# Refining a Nanobody Against a Bacillus Cobinamide Enzyme

## The target and its site

The target is the bifunctional adenosylcobinamide kinase/adenosylcobinamide-phosphate guanylyltransferase from Bacillus, possibly one domain of it. This enzyme works in the assembly of cobalamin, the vitamin B12 family. Every structure and every effect on binding described here was computed, not measured in a laboratory.

Target sequence: MHFVTGGCFNGKGQWVKSFYQFTEENCIWVSAYKGEKLLDSTGFLNHDAIVLVGIELWLRKWSMVNPHHARERWKNYLHSLLEWEKSNHNRKAVVIASDITKGIVPASKEDRNWRDAAGWVYQETVAKSERTDLIMYGLNKRIK

The binder is a nanobody, a single antibody domain that reaches its target mainly through three loops, CDR1 to CDR3. Its residues are numbered sequentially along the chain.

Starting binder sequence: EVQLVESGGGLVQAGGSLRLSCVASGITRGMLFMAWYRQPPGNERDWVATIAMGHILYADSVKGRFTVSRDNAKNTLYLQMNSLEPEDTATYYCWDFDDGIWGQGTLVTVSS

A model of the two together, with the target as the first chain:
Amino acid sequence: MHFVTGGCFNGKGQWVKSFYQFTEENCIWVSAYKGEKLLDSTGFLNHDAIVLVGIELWLRKWSMVNPHHARERWKNYLHSLLEWEKSNHNRKAVVIASDITKGIVPASKEDRNWRDAAGWVYQETVAKSERTDLIMYGLNKRIK
Amino acid sequence: EVQLVESGGGLVQAGGSLRLSCVASGITRGMLFMAWYRQPPGNERDWVATIAMGHILYADSVKGRFTVSRDNAKNTLYLQMNSLEPEDTATYYCWDFDDGIWGQGTLVTVSS
Repeated sequence: MHFVTGGCFNGKGQWVKSFYQFTEENCIWVSAYKGEKLLDSTGFLNHDAIVLVGIELWLRKWSMVNPHHARERWKNYLHSLLEWEKSNHNRKAVVIASDITKGIVPASKEDRNWRDAAGWVYQETVAKSERTDLIMYGLNKRIK
Repeated sequence: EVQLVESGGGLVQAGGSLRLSCVASGITRGMLFMAWYRQPPGNERDWVATIAMGHILYADSVKGRFTVSRDNAKNTLYLQMNSLEPEDTATYYCWDFDDGIWGQGTLVTVSS
């Protein structure tokens, strides 16, 4: 799995499009910013490439009450996604996330829960990735 | 109870402009993560724009013509629509990510 992170508006999605030669027929982009729902494991089977955009927004929703719930839910989802990817050599998963931990000190419990969940999830996602890139000003830096 | 109320829809000629409003009441966490969607007649809801953490993302079909803004003091989200075309005809909805709720919608009709 390829994890792509960096600040908001740093061109992460465009960089991924330029880096890969995915076809529209066999690649699906699922964006939390568009209110799209994550595919389940049966939905994976129709695609050779899956690109998840804005996982921080799904984490926001899941962490509202309990950040550990968001961590566990993502762990289980990522496991299913990785099983799908490794079962066929032609499959590729790409996970795109904005770094929400920089800049502003959280003011609410919900913002703290979200930051905590993102911190755990991003660390665990890096650990499970084969490649991680940090996007800064439209430029990549491979960090794993 | 959280409620979202859209307004400002109406009939406009192609090339015209409208400003939509979405007033939120009963929101407990503010309007940090909001979106605009539209549903053309007989079609599914399409994403228009999202505001998240002070950043605004637009669908390619509206980029450069539509502008989202927010007035936190009034709990109001705005959609400024310029250079309207008949394909922009739809019921426009606002969406609150944190509470997972829709407004009732406001109809925009663009005549040629």

The site was mostly helical, with a loop at one edge. It offered greasy and aromatic surface at the target's Phe9, Tyr33, Leu57, Met64 and Trp114, with positive charge at Lys34 and Arg60. In the starting model, the binder's Phe33 (CDR1) sat against Leu57, Arg60 and Trp114, and its Asp98 (CDR3) formed a salt bridge with Arg60. The CDR2 loop covered Cys8, Phe9 and Tyr33. Two framework residues, Tyr37 and Trp47, met Lys34.

## Phenylalanine 97 to leucine, aspartate 98 to serine

The first variant changed two neighbors in CDR3. It was predicted to destabilize the complex severely, so the starting binder remained the working design. Phe97 had rested on the target's Leu57, while Asp98 had paired with Arg60 and touched Met64. The model no longer placed either new side chain reliably. Serine cannot supply aspartate's negative charge, which probably hurt, but the leucine arrived with it and the two effects cannot be separated.

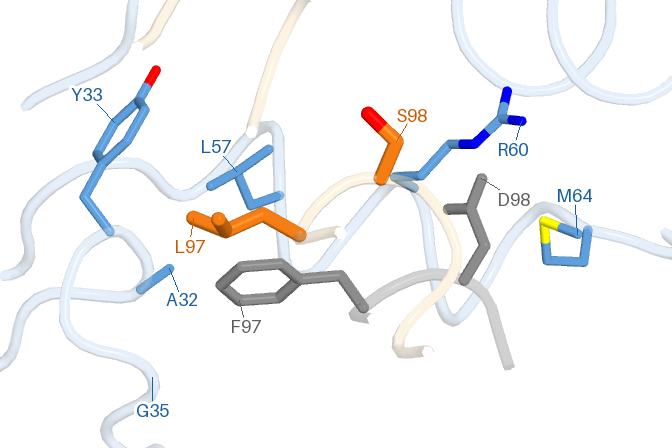
Phe97 to leucine and Asp98 to serine, with the old side chains in gray, the new ones in orange and target residues including Leu57, Arg60 and Met64 in blue. Here and below, any dashes link polar atoms that lie close in one sampled model; the description keeps to bonds found in a majority of the models.

## Arginine 29 to serine, leucine 57 to histidine

The next variant paired a CDR1 substitution with one in CDR2. Predicted affinity was far lower, and the working design stood. Arg29 had lain along the target's Met64 and Glu110, though uncomfortably near the like-charged Arg60. Leu57 had covered Phe9 and Tyr33. No dependable placement emerged for the replacements. Serine is much shorter than arginine and probably gave up reach, but the histidine may have mattered as much.

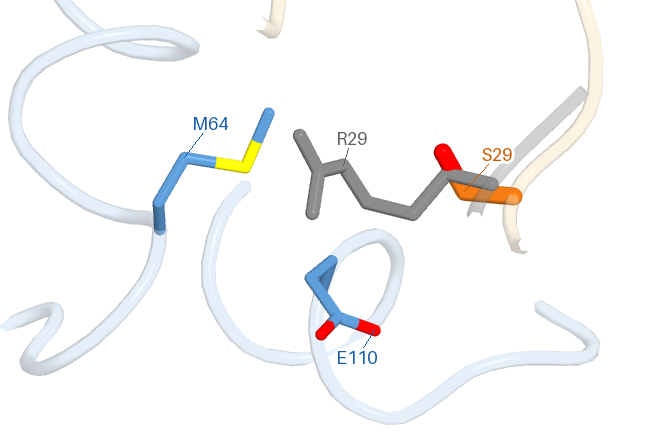
Arg29 to serine, with the variant laid onto the earlier design's pose, beside the target's Met64 and Glu110.

## Arginine 29 to alanine, leucine 57 to glutamate

The same two positions changed again, this time to alanine and glutamate. This variant, too, was expected to be a much weaker binder, and it was set aside. The contacts at stake were those just described: Arg29 with Met64 and Glu110, Leu57 with Phe9 and Tyr33. Neither survived in a trustworthy form. Alanine removed both the length and the charge of arginine, a plausible cost, though this pair does not show which substitution did the damage.

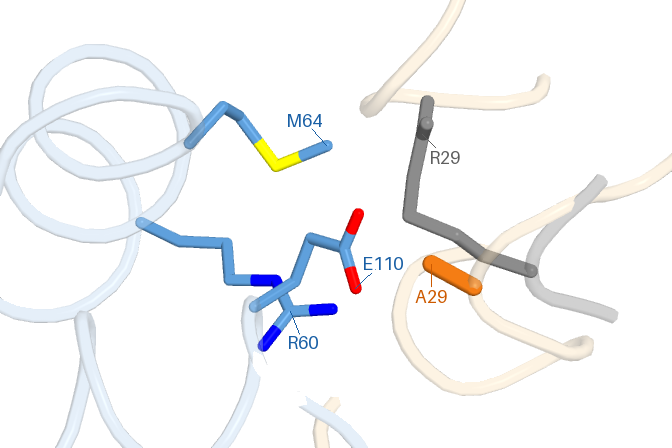
Arg29 to alanine, near the target's Arg60, Met64 and Glu110.

## Leucine 32 to arginine, phenylalanine 33 to leucine, methionine 53 to arginine, phenylalanine 97 to lysine

Four substitutions came together here, across all three loops. The variant was predicted to bind far worse, leaving the working design in place. Leu32 had made only slight contact with Arg60 and Asp111, but Phe33, Met53 and Phe97 had all covered greasy surface, including Leu57 and Trp114. The new interface could not be modelled with confidence. Three added positive charges near a site containing Arg60 probably invited repulsion; no single substitution can be blamed.

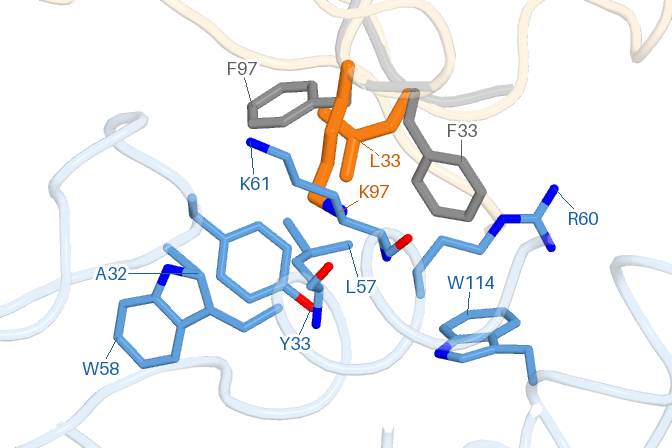
Phe97 to lysine and Phe33 to leucine, with the variant laid onto the earlier design's pose, near target residues including Leu57, Arg60 and Trp114.

## Leucine 57 to asparagine

This variant tested CDR2 position 57 alone. It was predicted to destabilize the complex by a large margin, and leucine stayed. Leu57 had bridged the target's Phe9 and Tyr33; asparagine had no reliable placement there. With nothing else altered, the loss belongs to this substitution. Asparagine's smaller, polar side chain probably covered the two aromatic residues less well.

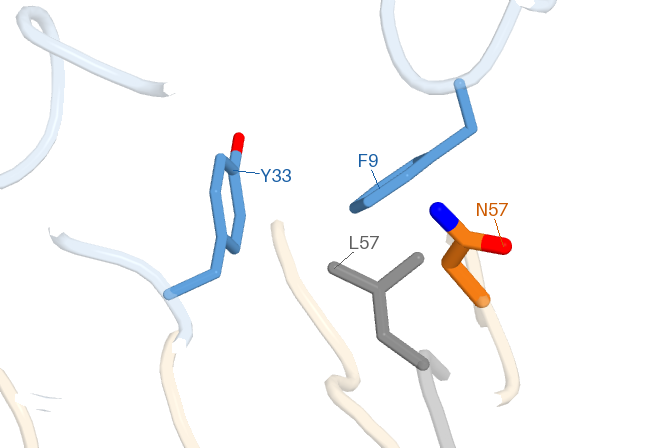
Leu57 to asparagine, beside the target's Phe9 and Tyr33.

## Glycine 100 to glutamate

The substitution fell in CDR3, where Gly100 had no lasting contact with the target. The variant was predicted to bind better, and Glu100 entered the working design. The new side chain formed a salt bridge with the target's Lys61 and lay against it, while the binder's Phe97 also came to touch Tyr33. Opposite charges offer a simple explanation: glutamate could attract a lysine that glycine had left unanswered.

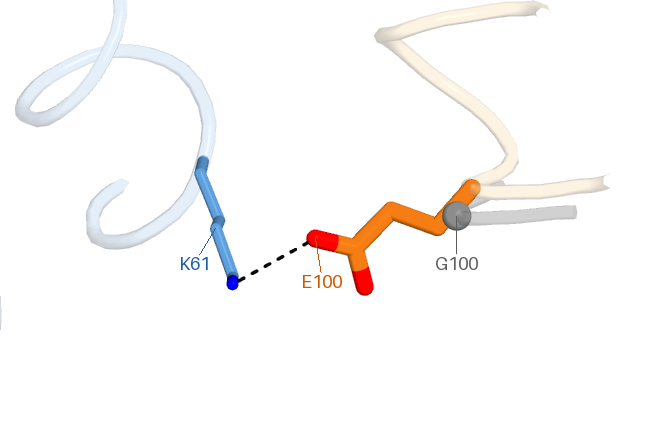
Gly100 to glutamate, beside the target's Lys61.

## Aspartate 98 to asparagine

Next, Asp98 in CDR3 was changed on its own, to a residue of nearly the same size. The complex was predicted to be far less stable, so aspartate was kept. Asp98 had held a salt bridge to the target's Arg60 and touched Met64, and neither contact could be modelled confidently afterward. Since size hardly changed, the missing negative charge is the likely reason.

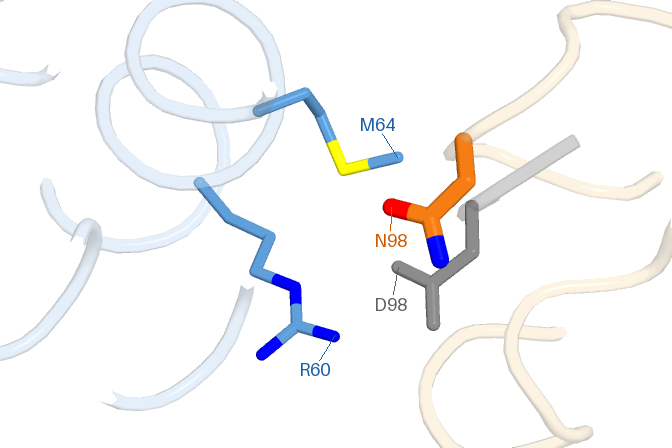
Asp98 to asparagine, near the target's Arg60 and Met64.

## Arginine 29 to serine, methionine 53 to leucine, histidine 55 to valine, leucine 57 to glutamate

This variant replaced one CDR1 residue and three in CDR2. Predicted affinity fell sharply, and none of the four was adopted. Before the change, Met53 had touched Cys8 and Trp114, His55 had covered Phe9, and Leu57 had spanned Phe9 and Tyr33, while Arg29 sat near Arg60. The replacements had no dependable positions. With so much altered at once, the contacts do not reveal which substitution mattered most.

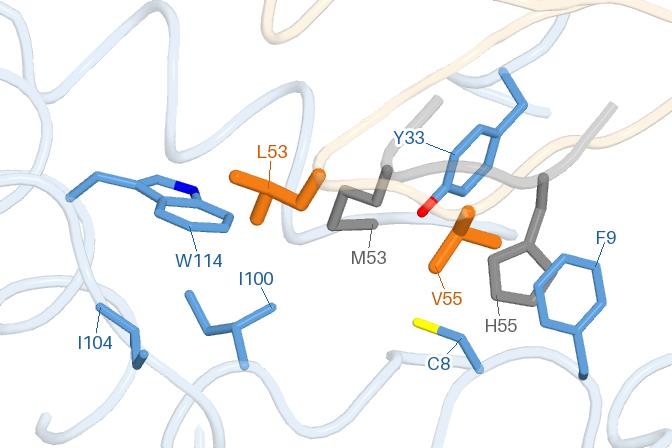
Met53 to leucine and His55 to valine, near target residues including Cys8, Phe9, Tyr33 and Trp114.

## Histidine 55 to glutamate, leucine 57 to glutamine

Two CDR2 residues changed together. The pair was predicted to stabilize the complex greatly, and both substitutions were carried forward. His55 had only touched Phe9; Glu55 reached Cys8 and Tyr33 and hydrogen-bonded to the backbone of Phe9. Gln57 kept contact with Tyr33 but gave up Phe9. Elsewhere, Trp47 gained a hydrogen bond to Tyr33's backbone, while Phe97 lost its touch on Tyr33. Glutamate's added hydrogen bond may have helped, but the pair shares the credit.

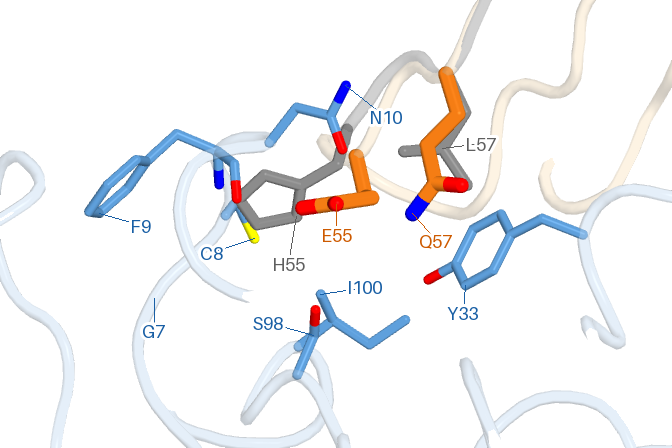
His55 to glutamate and Leu57 to glutamine, with the old binder laid onto the new pose, near target residues including Cys8, Phe9 and Tyr33.

## Arginine 29 to alanine, methionine 53 to glycine

Here two long side chains were cut back, in CDR1 and CDR2. The variant was expected to be a far weaker binder, and the working design held. Ala29 kept only a faint contact with Arg60, losing Met64 and Glu110. Gly53 lost Ile100, Ile104 and Trp114. Less side chain meant less contact at both positions, a likely cost, but the pair alone does not divide the blame.

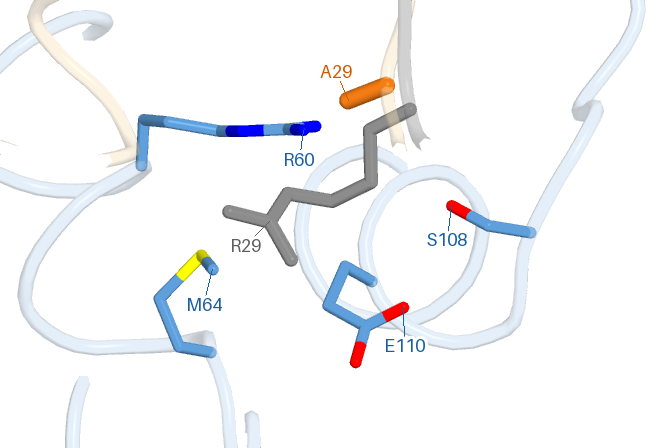
Arg29 to alanine, near target residues including Arg60, Met64 and Glu110.

## Arginine 29 to lysine, leucine 32 to isoleucine, alanine 52 to leucine, glutamine 57 to isoleucine

Four substitutions followed, two in CDR1 and two in CDR2. The complex was predicted to be greatly destabilized, and all four were dropped. Ala52 and Gln57 had both rested on the target's Tyr33, Arg29 on Met64 and Glu110, and Leu32 had brushed Asp111. None of the new side chains was placed reliably. The bulkier leucine at 52 may have crowded Tyr33, though the other three changes leave that unproven.

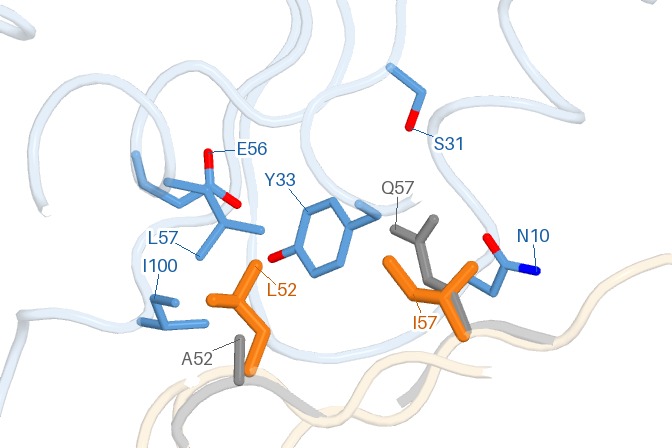
Ala52 to leucine and Gln57 to isoleucine, with the variant laid onto the earlier design's pose, near target residues including Tyr33 and Leu57.

## Phenylalanine 33 to tyrosine

A single CDR1 substitution added one hydroxyl group to Phe33. It was predicted to bind much worse, and phenylalanine remained. Tyr33 of the binder hydrogen-bonded to the backbone of the target's Ala32 and still touched Leu57, but it lost Arg60 and Trp114. Glu55 even gained a hydrogen bond to Ser98. The new polar contacts evidently did not compensate, perhaps because the hydroxyl disturbed a mostly greasy fit.

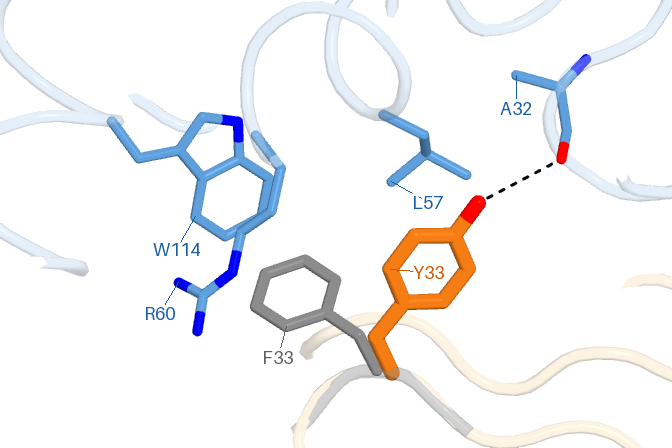
Phe33 to tyrosine, near the target's Ala32, Leu57, Arg60 and Trp114.

## Methionine 53 to glycine, aspartate 99 to lysine

This variant combined a CDR2 substitution with one in CDR3. Predicted affinity was essentially unchanged, and the working design was retained. Gly53 lost Trp114 and Ile100, keeping only a trace of Ile104, while position 99 had no stable target contact before or after. Ile56 gained Phe9, but Arg29 let go of Met64 and Glu110. Methionine's contacts therefore seemed dispensable here, unless Lys99 offset their loss.

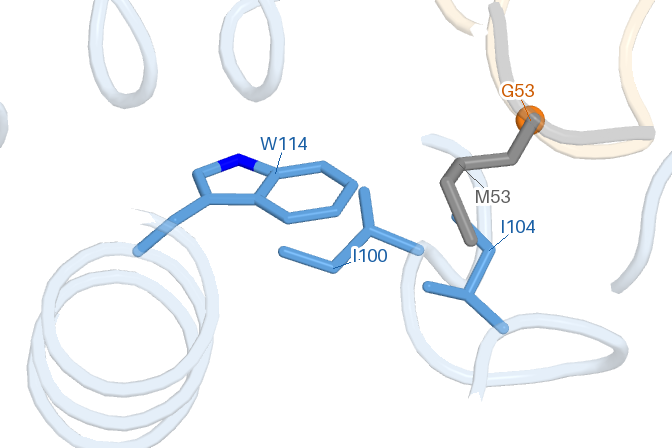
Met53 to glycine, near the target's Ile100, Ile104 and Trp114.

## Glutamate 100 to aspartate

The CDR3 glutamate was shortened by one carbon, its charge intact. The complex was predicted to be far less stable, so Glu100 stayed. Asp100 lost the salt bridge to the target's Lys61 and made no steady contact. Phe97's backbone now hydrogen-bonded to Lys61, but Arg29 lost Met64 and Glu110, and Trp47 lost its packing against Tyr33. Aspartate was probably too short to hold the lysine.

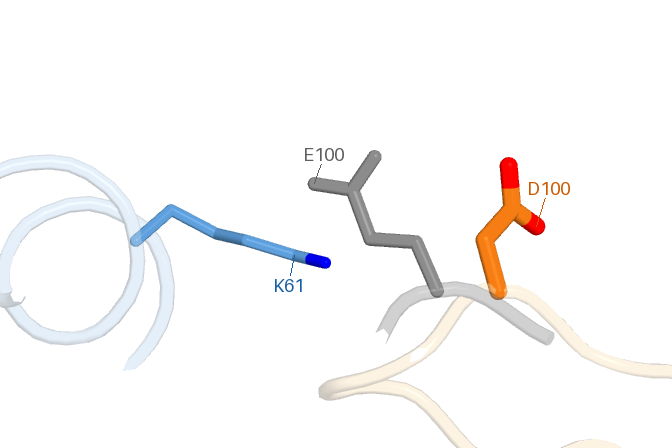
Glu100 to aspartate, beside the target's Lys61.

## Threonine 28 to glycine, leucine 32 to aspartate, methionine 53 to glycine, isoleucine 56 to leucine

The last variant made two substitutions in CDR1 and two in CDR2. It was predicted to stabilize the complex further, and all four joined the working design. Positions 28, 32 and 53 ended without steady target contacts. Leu56, however, settled on Phe9, and Glu55 exchanged its hydrogen bond to Phe9's backbone for one to Ser98. Greasy contact at Phe9 may have contributed, but the gain belongs to the group.

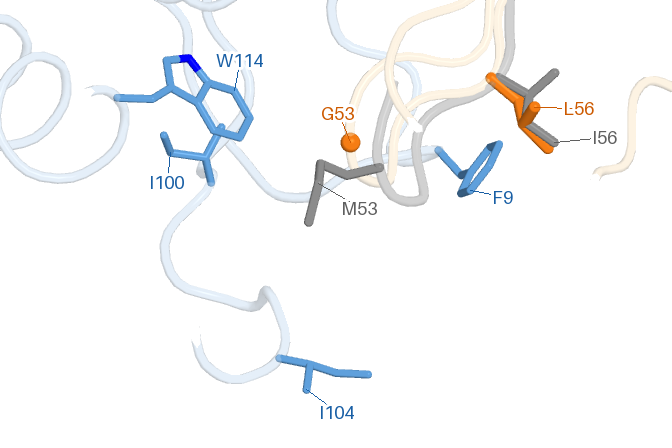
Met53 to glycine and Ile56 to leucine, near the target's Phe9, Ile100, Ile104 and Trp114.

## The final design

This last variant was the best overall, predicted to bind far better than the starting binder. It carried Gly28, Asp32, Gly53, Glu55, Leu56, Gln57 and Glu100.

Final binder sequence: EVQLVESGGGLVQAGGSLRLSCVASGIGRGMDFMAWYRQPPGNERDWVATIAGGELQYADSVKGRFTVSRDNAKNTLYLQMNSLEPEDTATYYCWDFDDEIWGQGTLVTVSS

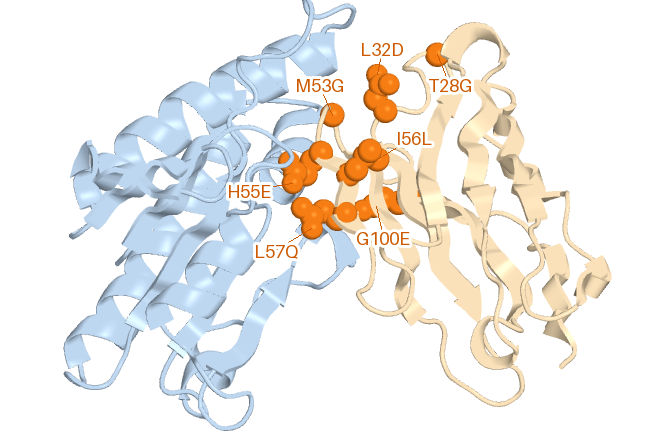
The whole final complex, with the target in pale blue, the binder in pale orange and the side chains that differ from the start as orange spheres.

## What this target wants from a binder

The predictions favor acidic side chains in CDR3 facing the target's basic helix. Position 98 needed aspartate for Arg60; asparagine alone was costly. Position 100 favored glutamate for Lys61, with both charge and length, since glycine and aspartate each did worse.

Position 33 favored phenylalanine against Leu57, Arg60 and Trp114, and even tyrosine was a poor substitute. Phe97 is also worth keeping, although leucine and lysine there were tried only alongside other changes. The same caution applies to Arg29: every variant replacing it did badly, but never alone.

In CDR2, glutamate at 55 and glutamine at 57 succeeded as a pair around Cys8, Phe9 and Tyr33. Asparagine at 57 failed alone, so polarity by itself is no recipe there. Leucine at 56 suits Phe9 in the final model, though its separate effect is unknown. Position 53 appears tolerant of glycine, which featured in both a neutral and a favorable combination.

The predictions therefore advise against neutralizing Asp98, shortening Glu100 or adding a hydroxyl to Phe33. Adding positive charge near Arg60 also looks unwise, though that was seen only in a mixed variant.